# A minibinder against the strand edge of a DUF2750 protein

The surface covered by this binder, on a DUF2750 domain-containing protein from Bacteroidota, consists of an exposed β-strand edge and a neighbouring patch of aromatic side chains, with charged and polar residues around the rim. An 85-residue minibinder was varied against it by single substitutions, and each variant was compared with the baseline, meaning the best design up to that point. All structures and binding effects described here were predicted rather than measured, and experiments might give different results.

Target sequence: MSNKKVENILNLKASDRYAYLVRKVADFEQLFLISDKNGNYVTCGTEETKCIPVWPELDFAREFLNSDWRDFNVVMIELNIFLDWLDRLEMEGYFIGGFPNREFNAIVVKPNEMKSHLIFECSQYE

Starting binder sequence: GVVAPDGSYEAEIRLYLSGASSTLTPAELRRAFFEAIRQASDEMERAKAELRAAGRPLPRVYRFRVDVYRGNGLLEELVVTILVP

A model of the two together, with the target as the first chain:
Amino acid sequence: MSNKKVENILNLKASDRYAYLVRKVADFEQLFLISDKNGNYVTCGTEETKCIPVWPELDFAREFLNSDWRDFNVVMIELNIFLDWLDRLEMEGYFIGGFPNREFNAIVVKPNEMKSHLIFECSQYE
Amino acid sequence: GVVAPDGSYEAEIRLYLSGASSTLTPAELRRAFFEAIRQASDEMERAKAELRAAGRPLPRVYRFRVDVYRGNGLLEELVVTILVP
Repeated sequence: MSNKKVENILNLKASDRYAYLVRKVADFEQLFLISDKNGNYVTCGTEETKCIPVWPELDFAREFLNSDWRDFNVVMIELNIFLDWLDRLEMEGYFIGGFPNREFNAIVVKPNEMKSHLIFECSQYE
Repeated sequence: GVVAPDGSYEAEIRLYLSGASSTLTPAELRRAFFEAIRQASDEMERAKAELRAAGRPLPRVYRFRVDVYRGNGLLEELVVTILVP
């Protein structure tokens, strides 16, 4: 992916990046998140808002990691697995940080809301 | 740290940032989270070794309350969680 395309998409407002995320995830049936060196998923946030950050494409997650790439991995997850995981995350009180930019800014969404957005987007291709 | 009643491991991390400002910039917040995750991973491995030696079951969730300081001032309380798949 070219640096120009990456910059243009990262400069979108958070709501537009979230819409892009939902469309890309529905289209390619995969998305990306961050793990530690041992493959464990990590969250960040406050006691009230524990977020799992997610990205539509590998290059965007790598841009978020920047100079910390060696200490972390970018992990792909298949959409069907992610949809099941969203149910458990909802019950455990987690949130999703949709497509954070370099400044740690993202739409924060409940897992069941994101699941509904993804299912609706997928239904457009039936 | 301790194993909570729900079976998760809970511990605390203190981070100390340089500078004089009473607020965190987005870049400082990002750096604090990555450092916190790094330290949390180290503590998780230490805790697993201790629990394994004691014949105790290993948690699948490790929760860390992170206190971010600048000098003697607490700037932020964050939470980092490591989820073992």

In the starting model, the binder's fourth strand ran alongside the target's strand edge, with binder V79, T81 and L83 forming backbone hydrogen bonds to target G45, T43 and Y41, respectively. The binder's first helix laid F33, F34 and I37 across the adjoining surface, which included target F64, F72 and F104. Binder R30 and R38 formed salt bridges to the acidic rim.

## The first helix and the paired strand

The substitution S41D, in the first helix, ranked far higher than the starting design and became the baseline. Serine had only grazed target D36, whereas aspartate rested against it. This brought like charges together, which would ordinarily be unfavourable, so the contacts did not explain the size of the gain.

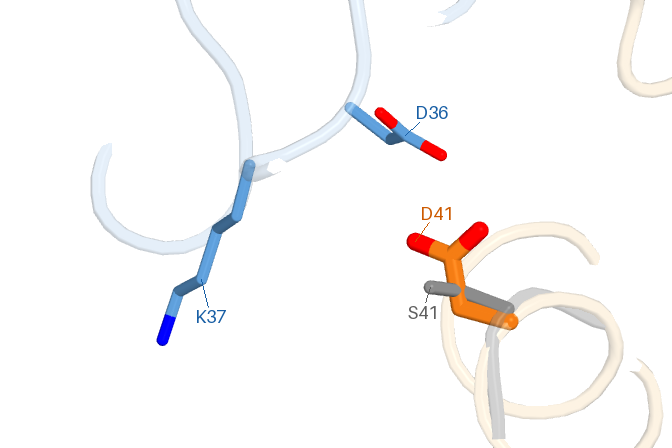
S41D beside target D36 and K37, with the old side chain in gray, the new one in orange and target residues in blue. Dashes in these pictures mark polar contacts in a single prediction; the text goes by what most predictions agree on, which may be fewer bonds.

V80D, in the fourth strand, ranked far lower and was discarded. Valine had made marginal contact with target T43, while aspartate kept no steady partner and the binder adopted a different pose. Valine's β-branched side chain favours an extended backbone, so its replacement may have unsettled the pairing strand.

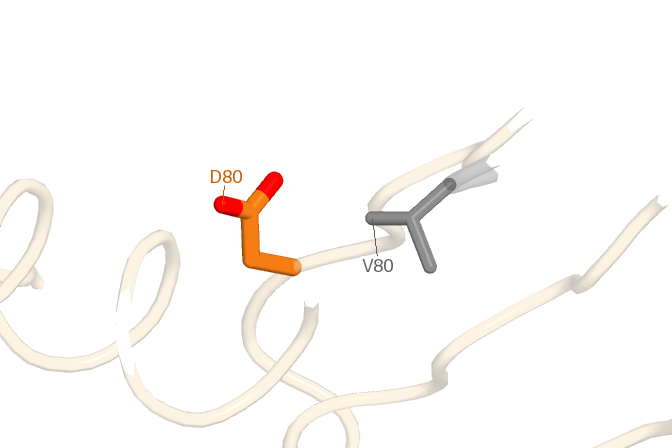
V80D, with the old binder laid onto the new pose and no target residue near enough to draw.

Shortening a helix side chain with I37A gave a variant that ranked far below the baseline. Binder I37 had lain against target V42 and F72, and with alanine there the binder could not be placed reliably. This baseline apparently depended on the larger hydrophobic side chain, and isoleucine stayed.

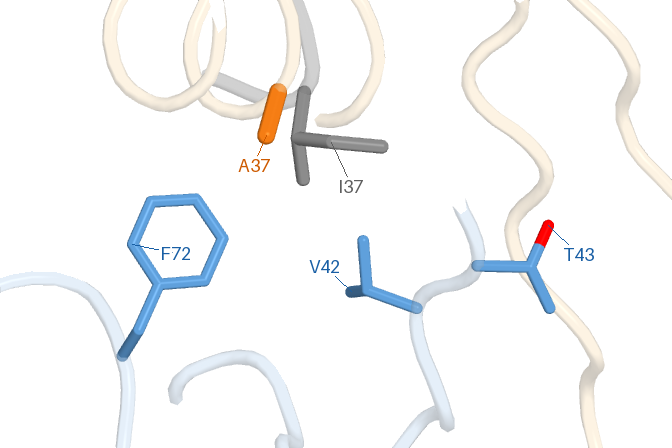
I37A with target V42, T43 and F72.

The strand substitution I82V left the ranking about level and was not adopted. Isoleucine had rested on target N40, but the variant bound in another modelled pose, where valine lightly touched target A106 and I107. The similar rank therefore did not show that the two side chains did the same job.

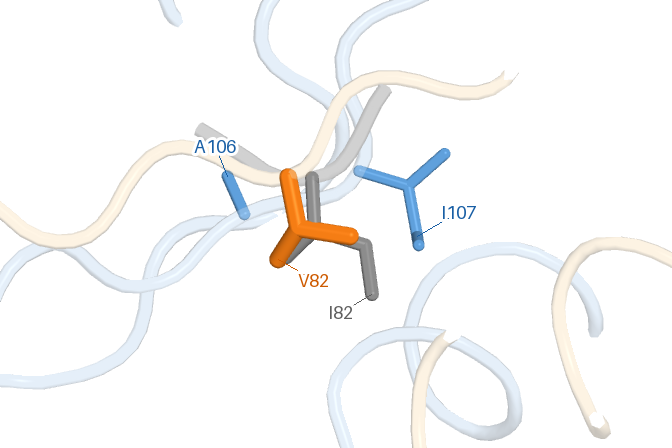
I82V with target A106 and I107, the old binder superimposed on the new pose.

At the next strand position, L83Q ranked far lower. Leucine had combined a backbone hydrogen bond to target Y41 with packing against the target's Y41 and Y94, whereas the glutamine variant had no dependable placement. A polar amide was probably a poor substitute for a hydrocarbon among these aromatic rings, and leucine was retained.

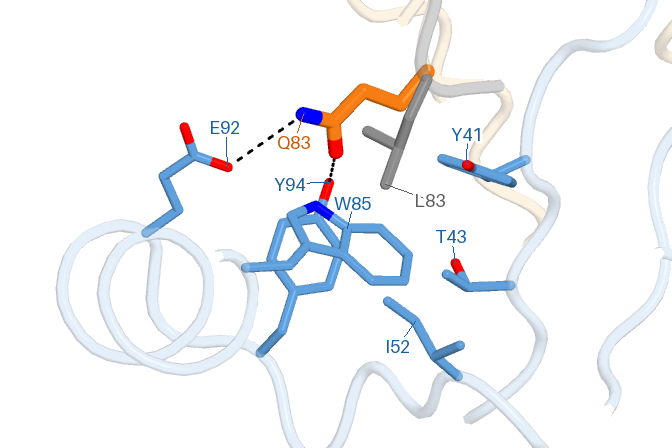
L83Q among target Y41, T43, I52, W85, E92 and Y94.

E45S, farther along the helix, ranked about the same as the baseline. Binder E45, hydrogen-bonded to target N38 in the starting model, by now only brushed it, and serine made no lasting contact. This peripheral interaction seemed to contribute little, and the baseline still carried S41D alone.

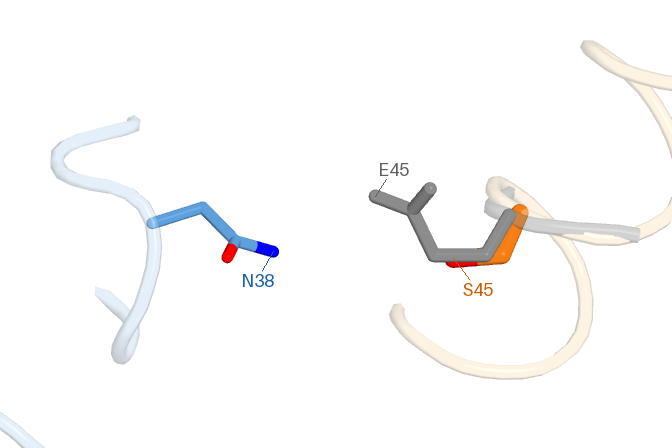
E45S near target N38.

## The centre of the strand pair and the adjacent helix face

T81D, in the middle of the pairing strand, ranked higher and was carried forward with S41D. Threonine had hydrogen-bonded to target T43 through both its backbone and its side chain. Aspartate gave up the side-chain bond but preserved the backbone bonds and the packing, while adding a salt bridge to target K50 and both a hydrogen bond and packing with target Y94. The gain plausibly came from a short carboxylate that could engage the lysine and the tyrosine without disturbing the strand pair.

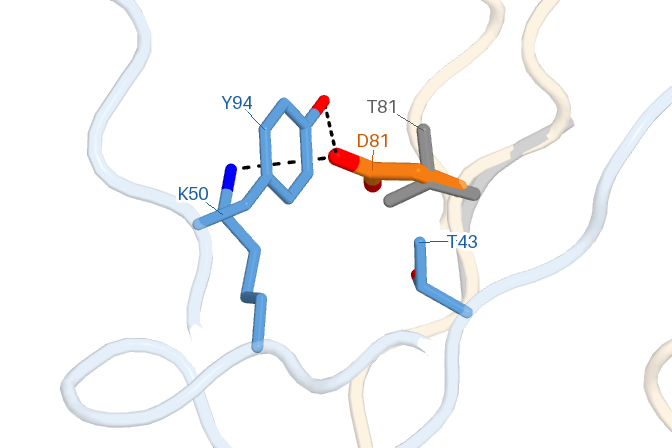
T81D with target T43, K50 and Y94.

On this baseline, I37A produced no appreciable change in rank. Isoleucine had contacted target V42, W69 and F72; alanine reached only F72, but binder F33 gained contact with target V42. That adjustment, perhaps helped by firmer anchoring at binder D81, may explain why a previously costly substitution was tolerated. It was not carried forward.

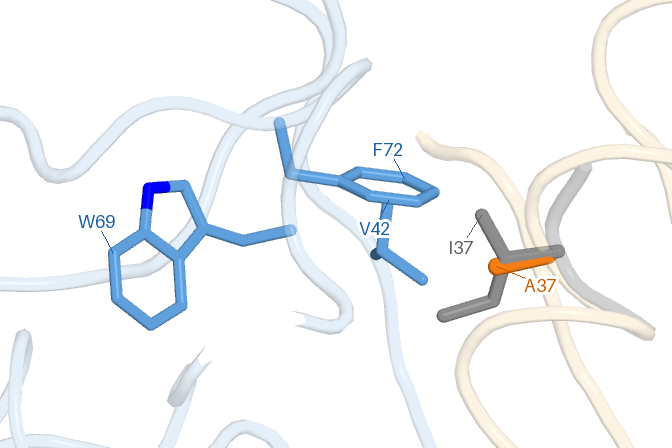
I37A with target V42, W69 and F72.

Placing an aromatic ring in the strand with D81Y sent the variant far down the ranking. The aspartate's links to target T43, K50 and Y94 gave way to a complex with no reliable arrangement. Tyrosine removed the negative charge and added considerable bulk, either of which could have contributed, and aspartate was kept.

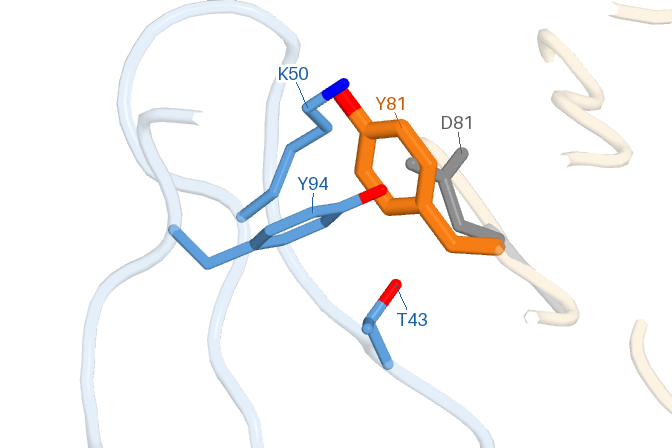
D81Y with target T43, K50 and Y94, the variant laid onto the earlier design's pose.

The neighbouring substitution V80L ranked lower and was set aside. Valine had skimmed target T43, and leucine made similarly slight contact with target V42 and T43, so the contacts offered little explanation. Neither leucine nor the earlier aspartate is β-branched, which suggested that valine served mainly to support the binder's own strand.

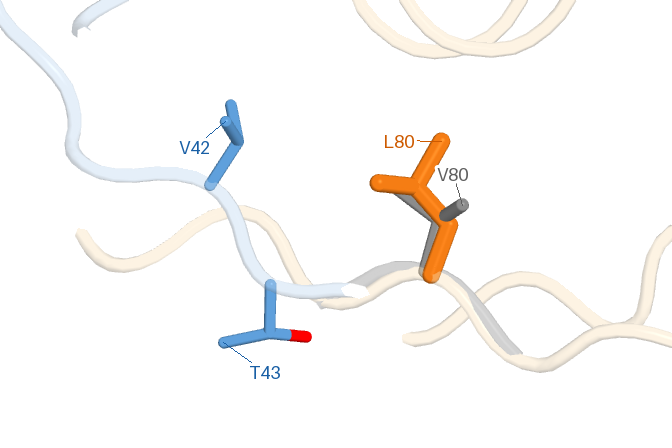
V80L beside target V42 and T43.

## The start of the helix

L29I, near the beginning of the first helix, ranked level with the baseline and was not kept. Leucine had leaned on F104 in a target loop, while its isomer barely reached that ring. Close packing at this spot appeared to be dispensable.

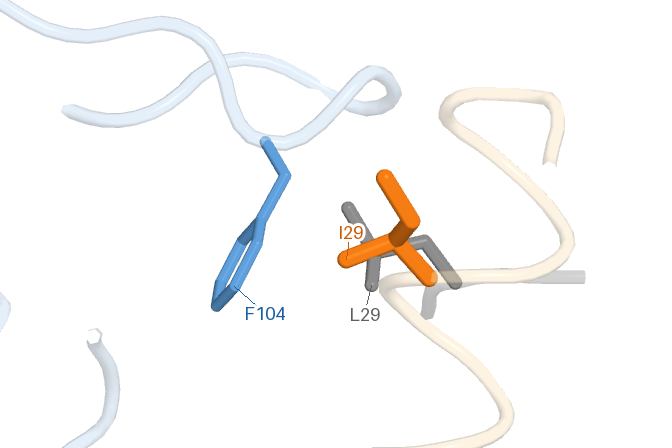
L29I beside target F104.

With L29F at the same position, the design ranked lower, and leucine again stayed. Phenylalanine lost the contact with target F104 and made only a glancing one with target E113. Since loosening the F104 contact had been harmless with isoleucine, difficulty accommodating the larger, rigid ring was the more likely cause.

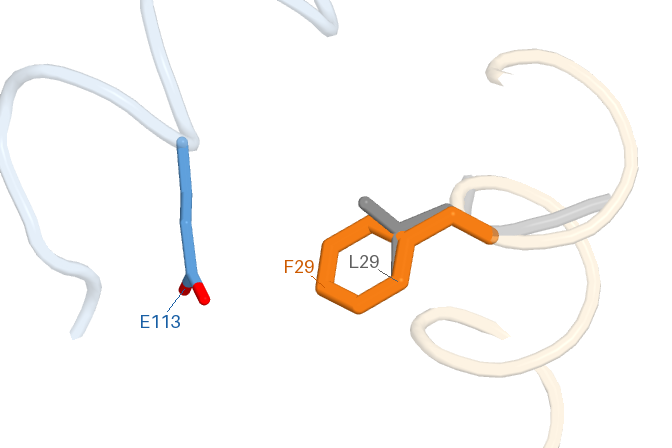
L29F with target E113, the old binder overlaid on the new pose.

R30V, one residue along, ranked neither appreciably higher nor lower. Arginine had donated a hydrogen bond to the backbone of target F64 and lain against target F104, whereas valine made nonpolar contact with both. Binder R31 and R38 also gained contact with target W69, while binder L29 lost target F104. These changes seemed to balance, and the baseline was unchanged.

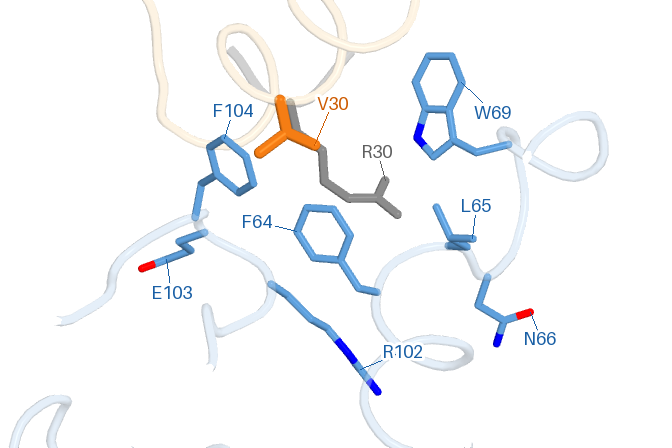
R30V with target F64, L65, N66, W69, R102, E103 and F104.

## The strand centre and the rim around the helix

The strand substitution D81W ranked far lower and was rejected. Tryptophan kept the backbone pairing with target T43 and lay against target T43, K50 and Y94, but it lacked aspartate's salt bridge and its other hydrogen bonds. Elsewhere, binder I37 and L78 gained contact with target C44, and binder R65 formed a salt bridge with target E47. Binder P26, L29 and V79, however, lost their contacts with target E103, F104 and K50, respectively. Together with the threonine and tyrosine results, this suggested that the site suited a small polar residue, preferably acidic, and that aromatic packing could not compensate.

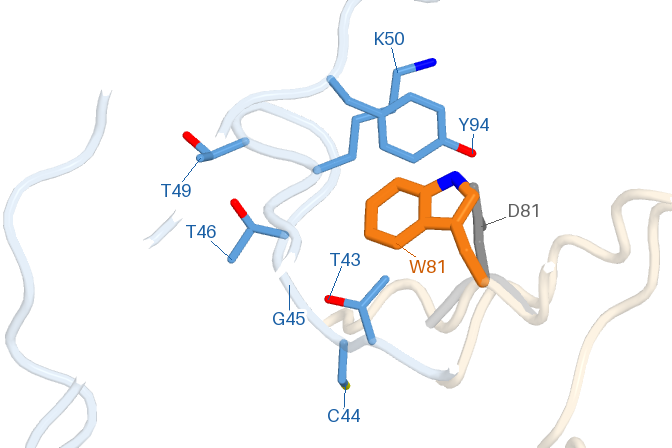
D81W with target T43 to T46, T49, K50 and Y94.

Reversing a helix charge with R38E left the rank about where it was. In the baseline, arginine only brushed target D68, D71 and F72. Glutamate settled against target W69 and F72, although it also approached the like charge of target D71. Binder R31 and E35 gained contact with target W69, and binder R30 lost target F104. The added packing may have offset any repulsion, but the substitution was not adopted.

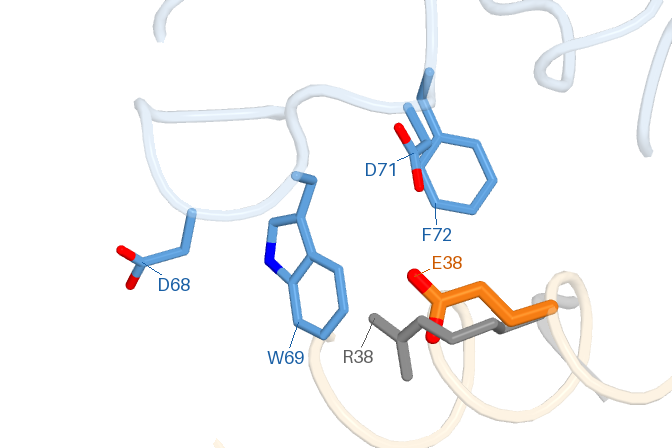
R38E with target D68, D71, W69 and F72.

P26N, at the start of the helix, also ranked alongside the baseline. Proline's packing against target E103 was exchanged for a hydrogen bond from asparagine to that residue's backbone. The target loop appeared to accept either interaction, and proline remained.

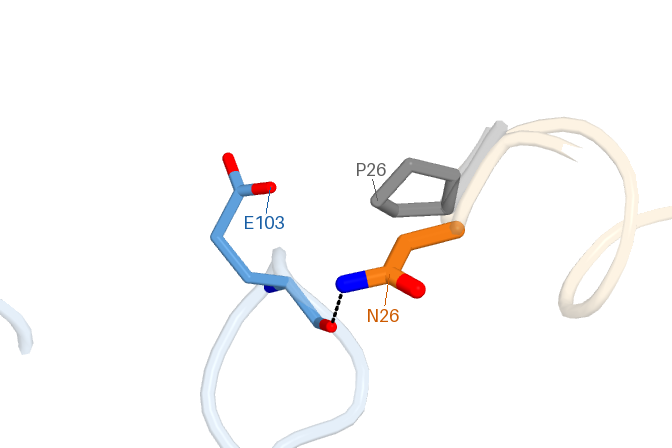
P26N beside target E103.

The charge-preserving substitution R38K made little difference to the ranking and was not retained. Lysine lay against target F72, replacing arginine's faint contacts with target D68, D71 and F72. With arginine, lysine and glutamate all ranking similarly, this helix position showed no clear charge preference despite the acidic residues opposite it.

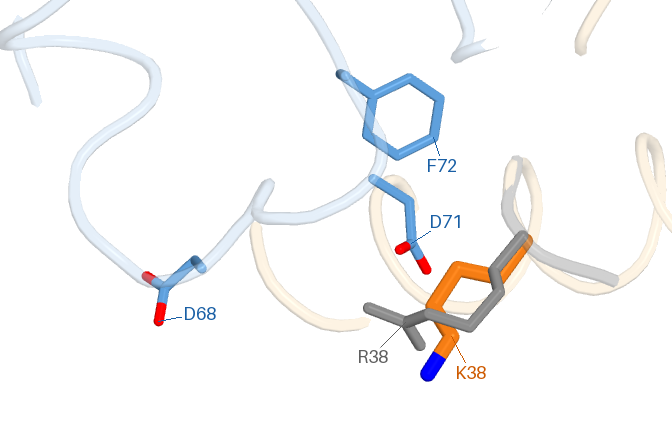
R38K with target D68, D71 and F72.

## The helix face over the aromatic patch

F34A, in the target-facing side of the helix, ranked higher and joined S41D and T81D in the baseline. Phenylalanine had contacted target F64, D68 and W69, and alanine kept D68 and W69. Alongside this change, the backbone of binder R30 gained a hydrogen bond to target W69 and binder R31 came against target D68, while binder L29 lost target F104. Removing the ring may have let the helix sit more comfortably on a surface already crowded with the target's own aromatic side chains.

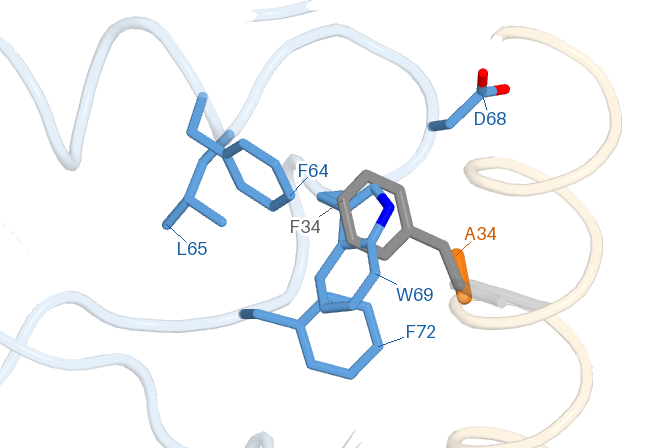
F34A with target F64, L65, D68, W69 and F72.

When I37A was made in this background, it ranked far lower, and isoleucine was retained. The contacts with target V42, W69 and F72 disappeared as the binder moved to a different pose, with alanine against target S15. With position 34 already reduced to alanine, the helix may have had too little hydrophobic bulk left to hold its place. The same substitution had thus been very costly on two baselines and neutral on one, so tolerance in one background was a poor guide to the next.

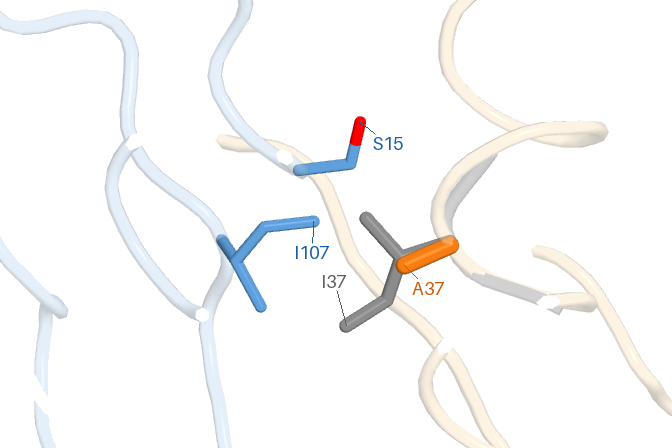
I37A with target S15 and I107, the old binder laid onto the new pose.

## The complete interface

The best design overall carried S41D, T81D and F34A. It ranked far higher than the starting binder, and its interface was predicted with confidence.

Final binder sequence: GVVAPDGSYEAEIRLYLSGASSTLTPAELRRAFAEAIRQADDEMERAKAELRAAGRPLPRVYRFRVDVYRGNGLLEELVVDILVP

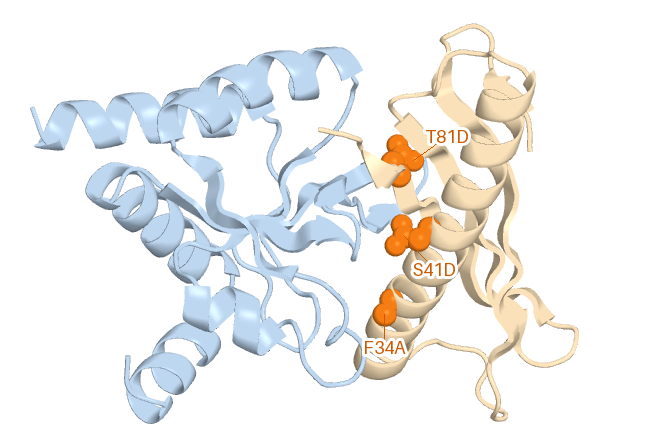
The whole final complex, with the target in pale blue, the binder in pale orange and the side chains changed by F34A, S41D and T81D as orange spheres.

Against this target, the predictions favoured a binder strand paired through positions 79, 81 and 83 with target G45, T43 and Y41. Position 81 was best served by aspartate, within reach of target K50 and Y94, and position 83 by hydrophobic leucine against target Y41 and Y94. Valine was preferred at position 80 even though it scarcely met the target.

On the helix, the favoured design placed F33 against target C44, G45, W69 and F104, although that position was never varied. It combined a small residue at 34 with a larger aliphatic one at 37 to cover target V42, W69 and F72. Aspartate was strongly preferred to serine at 41, for reasons the contacts left unclear. Binder positions 26, 30, 38 and 45 accepted the alternatives tried.

The predictions argued against large aromatic side chains at binder positions 29 and 81, aspartate or leucine at 80, and glutamine at 83. They also disfavoured trimming I37 to alanine, a change tolerated only while both D81 and F34 were present.